# Substitutions in a minibinder against a Hyphomicrobiaceae Rieske protein

The target is a Rieske domain-containing protein from Hyphomicrobiaceae, possibly one domain of a longer chain.

Target sequence: MGLDDNETAENWTVVATVPDVPINGLQEVHFGRHVILLVNFENEIRAFQGLCPHQLARLGEGMLVDDMIQCPRHLARFSLADGSCSGGWQLAPLRRYEVQIEDGNILLKDPLVALE

Starting minibinder, 94 residues: QPYEGYFAYVTIIDKNGEETNYLVELEDGVVTAELLNEYMEPIEERDLPEKQKRVLRKILRKNRGKEPLVVILHLDEKGEIEAVELDGKFVLNQ

A model of the two together, with the target as the first chain:
């Protein structure tokens, strides 16, 4: 009946716990050289590029305005749905990263791979 | 995998307001820089002027253990560093 499950585990690394990310809020974490922004919106954790394309402002020092990340330096906004910049700003979309939740831990794939 | 080197994300703003972004590392006293694309991904090694490397080396050494750092170098009309921001705050020039 049972063969042992000897499959190689995926390379996933714990970067935070769910309580570390404020409800409807932002939390910066660091993964190697990457600056990552964790977002808790409507009890769903998402991960994005944590540096704004404009002057590398730390997005974790910004705020969540509805379903948009607002950069603290020049108030550019980025959609949680696809990372796209809105309004009058012509900035590149934020990279998005796959997140796995396991026993209250937030995990990112190692090495980090952007979603499309 | 843990990264134990010294590094910073650096924006250099020239006299015209043009911005160029780099990932800068210090290893064994050597400052290296990689040009960043619009997604903040390194794409090409670049050689920075010695005065800029000197300032970045000091910043990296002084802020060991606080990585990642975000640094902005503001250049004057002669290409010399006019001001430095570290993590969004202007710092005293040396």
């Amino acid at each position: 009946m049972g063969l042992d499950d000897n499959e190689t585990a995926e390379n996933w690394t714990v970067v935070a716990t769910v309580p570390d990310v404020p409800i409807n809020g932002l939390q910066e974490v660091h993964f190697g050289r990457h600056v990552i922004l964790l977002v808790n919106f409507e009890n769903e954790i998402r991960a994005f590029q944590g540096l704004c394309p404009h002057q590398l402002a730390r997005l974790g020092e910004g705020m969540l305005v509805d379903d948009m990340i607002q950069c603290p330096r020049h108030l550019a906004r980025f959609s949680l749905a696809d990372g796209s910049c809105s309004g009058g700003w012509q900035l590149a979309p934020l990279r998005r990263y796959e997140v796995q939740i396991e026993d209250g831990n937030i995990l990112l794939k190692d090495p980090l791979v952007a979603l499309e | 995998q843990p990264y134990e080197g010294y590094f910073a994300y650096v924006t250099i703003i020239d006299k015209n307001g043009e911005e160029t972004n780099y990932l800068v590392e210090l290893e064994d006293g050597v400052v290296t820089a990689e040009l960043l694309n619009e997604y903040m991904e390194p794409i090409e090694e670049r050689d920075l002027p010695e005065k800029q490397k000197r300032v970045l080396r000091k910043i990296l050494r002084k802020n060991r253990g606080k990585e990642p750092l975000v640094v902005i170098l503001h250049l004057d009309e002669k290409g010399e560093i006019e001001a430095v921001e570290l993590d969004g705050k202007f710092v005293l020039n040396q």

The target site consists largely of loops. It includes the arginines R33, R58, R73 and R95, the nonpolar V35, L51, L56 and A92, the polar H30, Q49 and Q55, and the acidic E28 and E61. Each trial makes one substitution in the binder and is compared with the best design so far, initially the starting sequence. All structures and outcomes are computational predictions, and none has been confirmed by experiment.

## E41L

E41, in a binder loop, forms a salt bridge with the target's R95. With leucine in its place the design ranks lower, and the prediction finds no reliable binding arrangement. Leucine cannot pair with a positive charge, so the lost bridge is the likely cause.

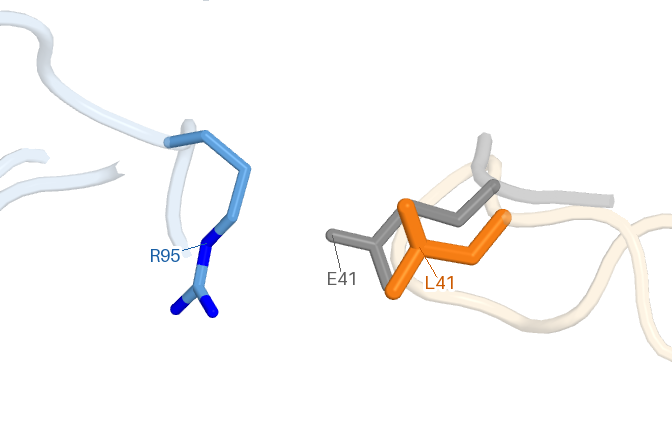
E41L beside the target's R95, with the old side chain in gray, the new one in orange and target residues in blue. Only one of the repeated predictions is pictured each time, with dashes for its possible hydrogen bonds; a bond that most other predictions lack is treated as absent in the text.

## E85L

On the binder's sixth strand, E85 pairs with the target's R73. The leucine variant comes out behind in the prediction. L85 makes no lasting contact with the target, which suggests that a salt bridge has been given up with no packing in return.

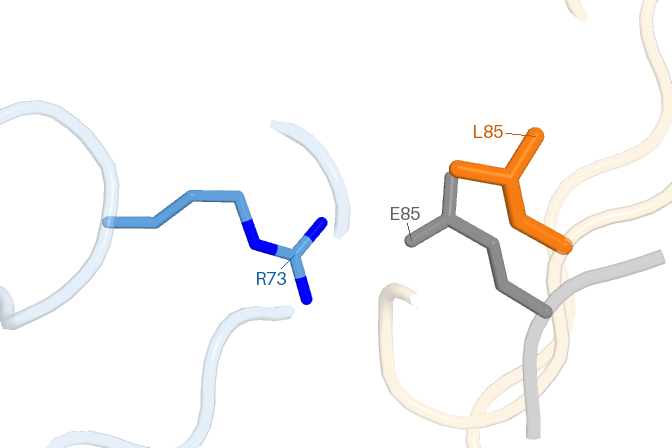
E85L with the target's R73.

## E85V

This trial replaces the same partner of target R73 with valine, a small residue well suited to strands. The design ranks lower. V85 has no consistent target contact, and new packing between binder E67 and target H30 apparently does not make up for the missing charge.

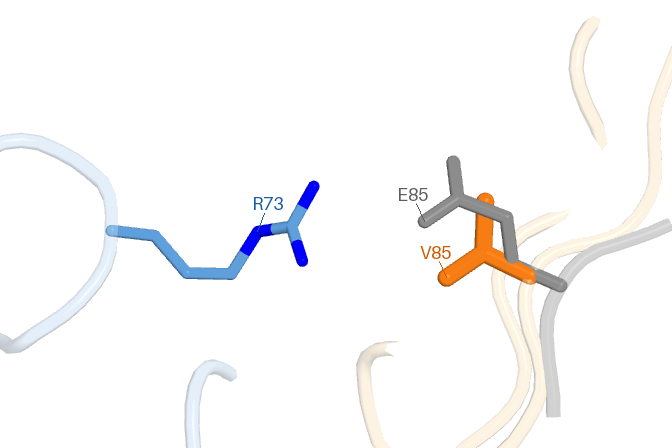
E85V and the target's R73.

## Y39E

The binder's loop residue Y39 rests against target R95. Changing it to glutamate puts the design behind, with its placement on the target uncertain. Although an acid might seem a natural partner for arginine, the broad tyrosine ring probably supplies packing that glutamate cannot.

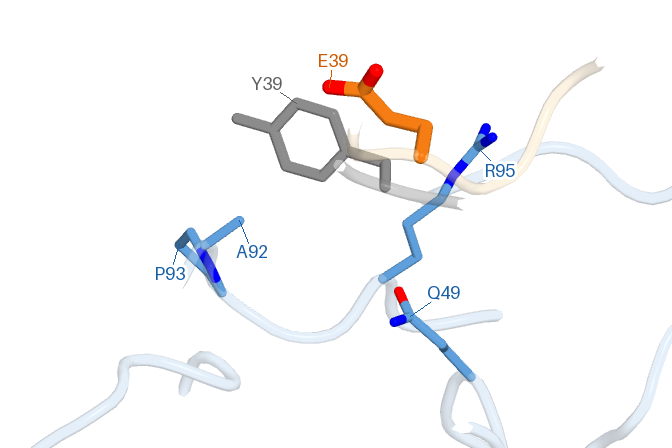
Y39E among target residues Q49, A92, P93 and R95.

## E85I

Isoleucine, branched like valine but larger, now replaces the binder glutamate that bridges to target R73. It ranks lower. I85 fails to hold a target contact, while binder E67 again settles against target H30. Three nonpolar residues of different shapes have fallen behind here, pointing to the charge as the useful feature.

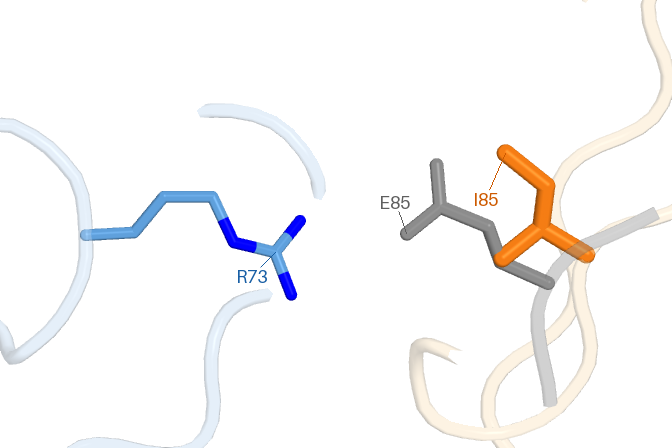
E85I near the target's R73.

## I72F

I72, on the binder's fifth strand, only grazes target Q55 and R73. Phenylalanine at this position comes out behind, and no dependable model of the complex emerges. The ring may be too bulky for the space, though the contacts do not establish this.

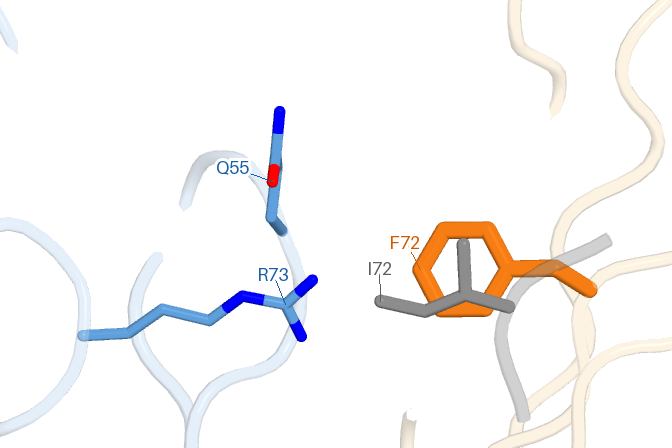
I72F with target residues Q55 and R73.

## P42F

P42 lies in a binder loop, in marginal contact with target R33. Its replacement by phenylalanine ranks far lower and leaves the binding arrangement unresolved. So faint a contact hardly explains the size of the drop. Proline may instead shape the loop carrying binder residues 38 to 41, or the large ring may crowd the interface.

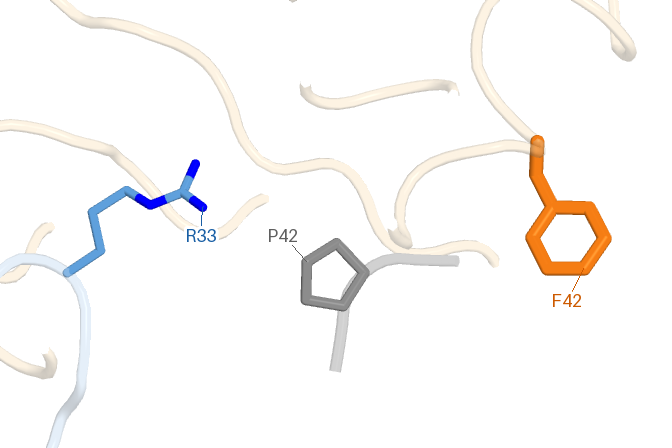
P42F and the target's R33, with the variant superimposed on the earlier design's pose.

## P68G

The binder's loop residue P68 sits against target H30 and V35, and its backbone hydrogen-bonds to target R58. With glycine here, the design falls behind in the prediction and cannot be placed with confidence. Glycine removes the ring and frees the backbone, plausibly costing both packing and the geometry of that bond.

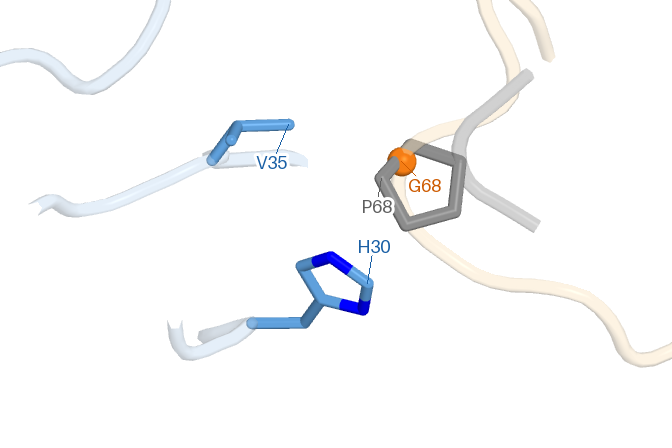
P68G beside target residues H30 and V35.

## L69A

L69, on the binder's fifth strand, brushes target R58. Shortening it to alanine gives a lower-ranking design. A69 keeps the same faint contact, while binder E67 gains a salt bridge to target R58 but also approaches the like-charged target E28. That repulsion, or lost support within the binder, could account for the result.

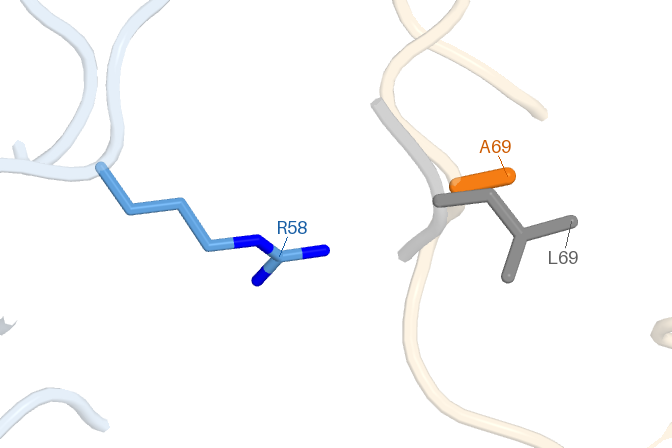
L69A with the target's R58.

## G5S

G5, in a loop near the binder's N-terminus, has no persistent contact with the target. The serine variant ranks about level with the best design so far and is not carried forward. S5 also stays clear of the target, so a small side chain here seems to matter little.

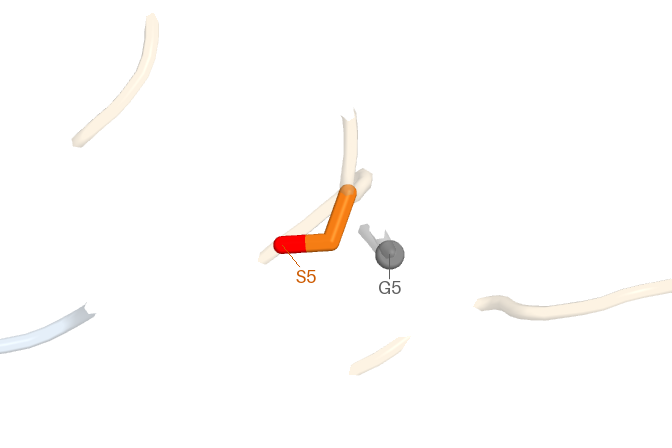
G5S, with no target residue near enough to draw.

## Q1K

The binder's first residue, Q1, lightly touches target G32. Substituting lysine leaves the ranking essentially unchanged, and glutamine stays. K1 holds no regular target contact, as might be expected of a mobile chain end.

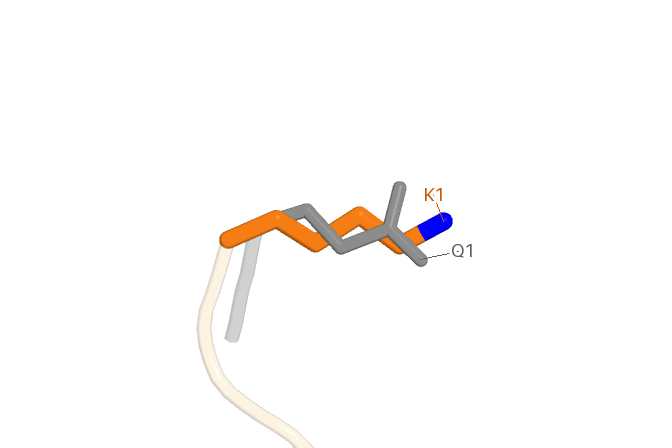
Q1K, with the old binder superimposed on the new pose and no target residue near enough to draw.

## F7E

F7, on the binder's first strand, packs against target R33. Glutamate in its place comes out behind. E7 still lies against that arginine but forms no salt bridge, and binder E67 picks up contact with target H30. As at binder position 39, an aromatic face appears to serve the arginine better than an added acid.

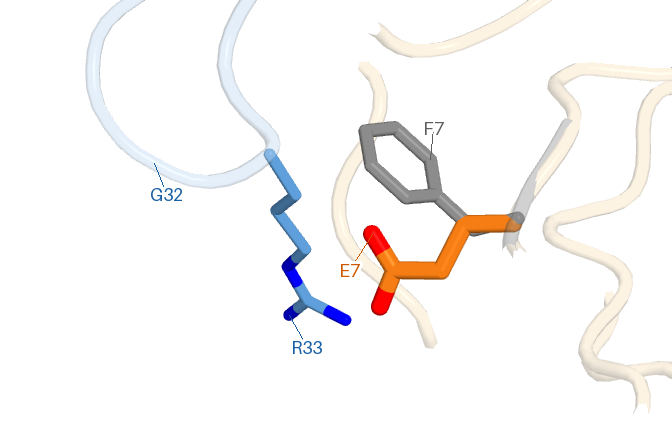
F7E next to target residues G32 and R33.

## E67R

E67, in a binder loop, makes only glancing contact with target H30. Reversing its charge with arginine ranks higher, and this variant becomes the best design so far.

R67 packs against target H30 and R58, despite sharing the latter's charge. Elsewhere, binder I72 now packs on target Q55, while binder E25 loses its salt bridge to target R33. The gain may come from the longer side chain's packing and from placing a positive charge near the target's acidic E28 and E61.

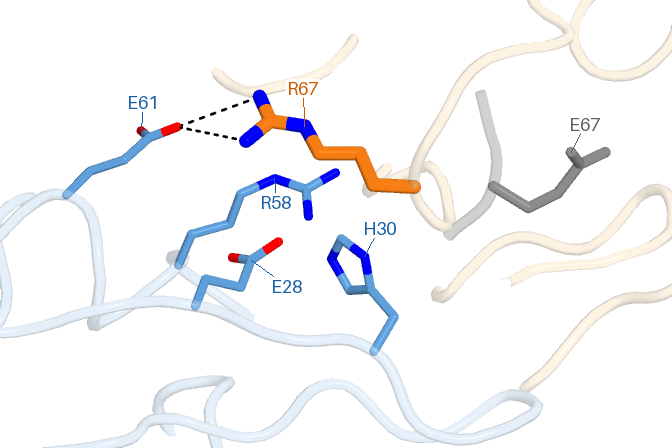
E67R among target residues E28, H30, R58 and E61.

## L86V

L86, on the binder's sixth strand, makes no sustained target contact. With valine there, the design comes out neither ahead nor behind, so the E67R design is retained. V86 is likewise out of contact, and the binder seems to tolerate the smaller side chain.

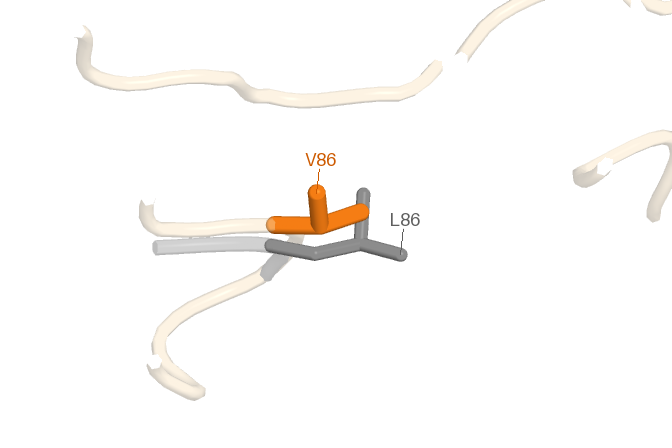
L86V, with no target residue within drawing distance.

## Y9R

Y9, on the binder's first strand, hydrogen-bonds to the backbone of target R33 and packs against target L51. The arginine variant comes out far behind, with no trustworthy placement on the target. Tyrosine offers a flat nonpolar surface and a precisely held hydroxyl. Arginine probably reproduces neither, and brings positive charge toward the target's R33.

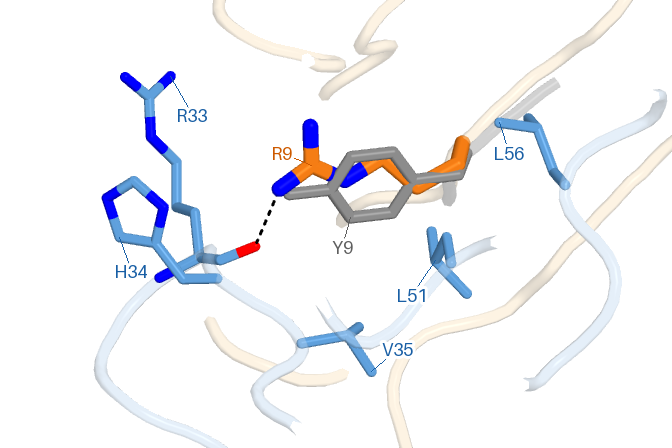
Y9R with target residues R33, H34, V35, L51 and L56.

## P42W

Tryptophan now replaces the binder's loop proline that just reaches target R33. The design ranks far lower, and the model of the complex is unreliable. This matches the phenylalanine result, but because both replacements are large, the trials cannot separate crowding from the loss of proline's backbone constraint.

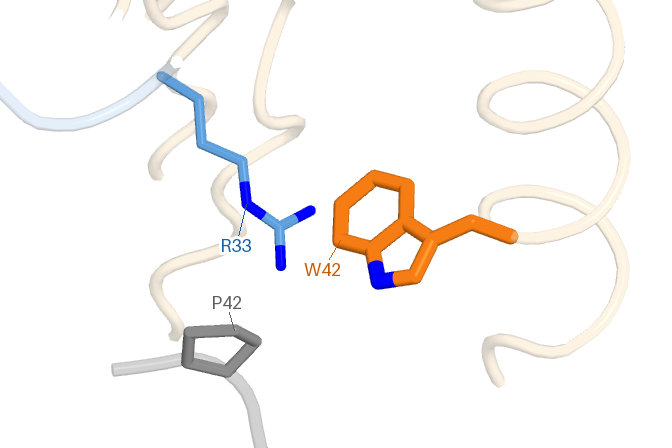
P42W and the target's R33, with the variant overlaid on the earlier design's pose.

## E38P

The binder's loop residue E38 packs against target A92. Proline here comes out far ahead in the prediction, and joins R67 in the best design so far.

P38 keeps the contact with A92 and adds a backbone hydrogen bond to target Q49. Binder Y39 now also packs on target A92, and binder Y9 and the backbone of binder M40 each gain a hydrogen bond to target R33. The salt bridge from binder E34 to that arginine is lost. The spread of these changes suggests that proline holds the loop in a shape that fits the target more closely.

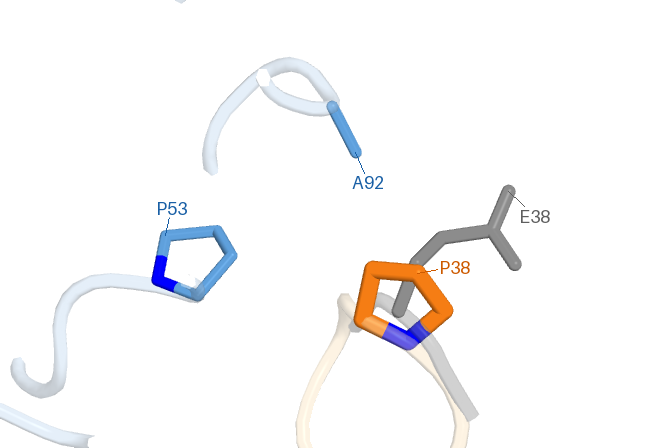
E38P beside target residues P53 and A92.

## T11A

T11, on the binder's first strand, is in slight contact with target Q55 and L56. The alanine variant ranks higher and is carried forward with E38P and E67R.

Though smaller, A11 packs against target L56. Binder V70 gains contact with target L51, and binder E19 shifts its hydrogen bond from the side chain of target Q55 to its backbone. Removing threonine's branched, polar side chain probably lets the binder's sheet settle closer to the two leucines.

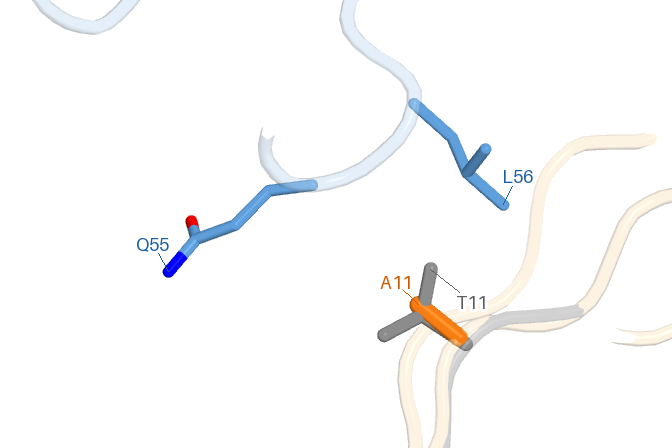
T11A with target residues Q55 and L56.

## The T11A/E38P/E67R design

The best design overall carries T11A/E38P/E67R. It ranks far higher than the starting design, and its interface is predicted with confidence.

Final sequence: QPYEGYFAYVAIIDKNGEETNYLVELEDGVVTAELLNPYMEPIEERDLPEKQKRVLRKILRKNRGKRPLVVILHLDEKGEIEAVELDGKFVLNQ

In this model, binder R67 forms salt bridges with target E28 and E61, supporting the charge-based reading of that substitution. The bridge between binder E25 and target R33 is present again, and binder Y39 spans target A92, P93 and R95.

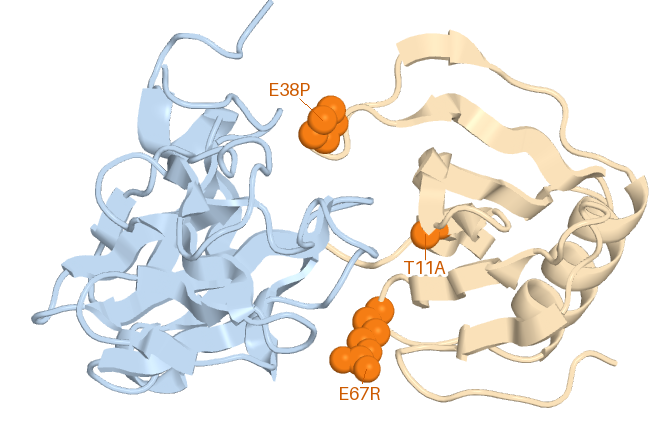
The final complex, with the target in pale blue, the binder in pale orange and the side chains that differ from the start as orange spheres.

## What the target wants from a binder

The predictions favor close nonpolar packing over the target's L51 and L56, supplied by binder Y9, A11, M40 and V70. Position 11 does better with alanine than threonine, while position 9 suits tyrosine, whose hydroxyl can also reach the backbone of target R33.

The target's arginines call for two kinds of partner. Glutamates at binder positions 41 and 85 make salt bridges to target R95 and R73, and every nonpolar replacement tried ranks lower. Aromatic residues at binder positions 7 and 39 pack on target R33 and R95, and glutamate is a poorer choice at both. Near target E28 and E61, the predictions prefer arginine at binder position 67.

Loop shape also appears to matter, with proline favored at binder positions 38, 42 and 68. The changes to avoid, by these predictions, are above all large aromatics at 42 and arginine at 9, followed by glycine at 68, alanine at 69 and phenylalanine at 72. The substitutions tried at binder positions 1, 5 and 86, which have little or no target contact, make no appreciable difference.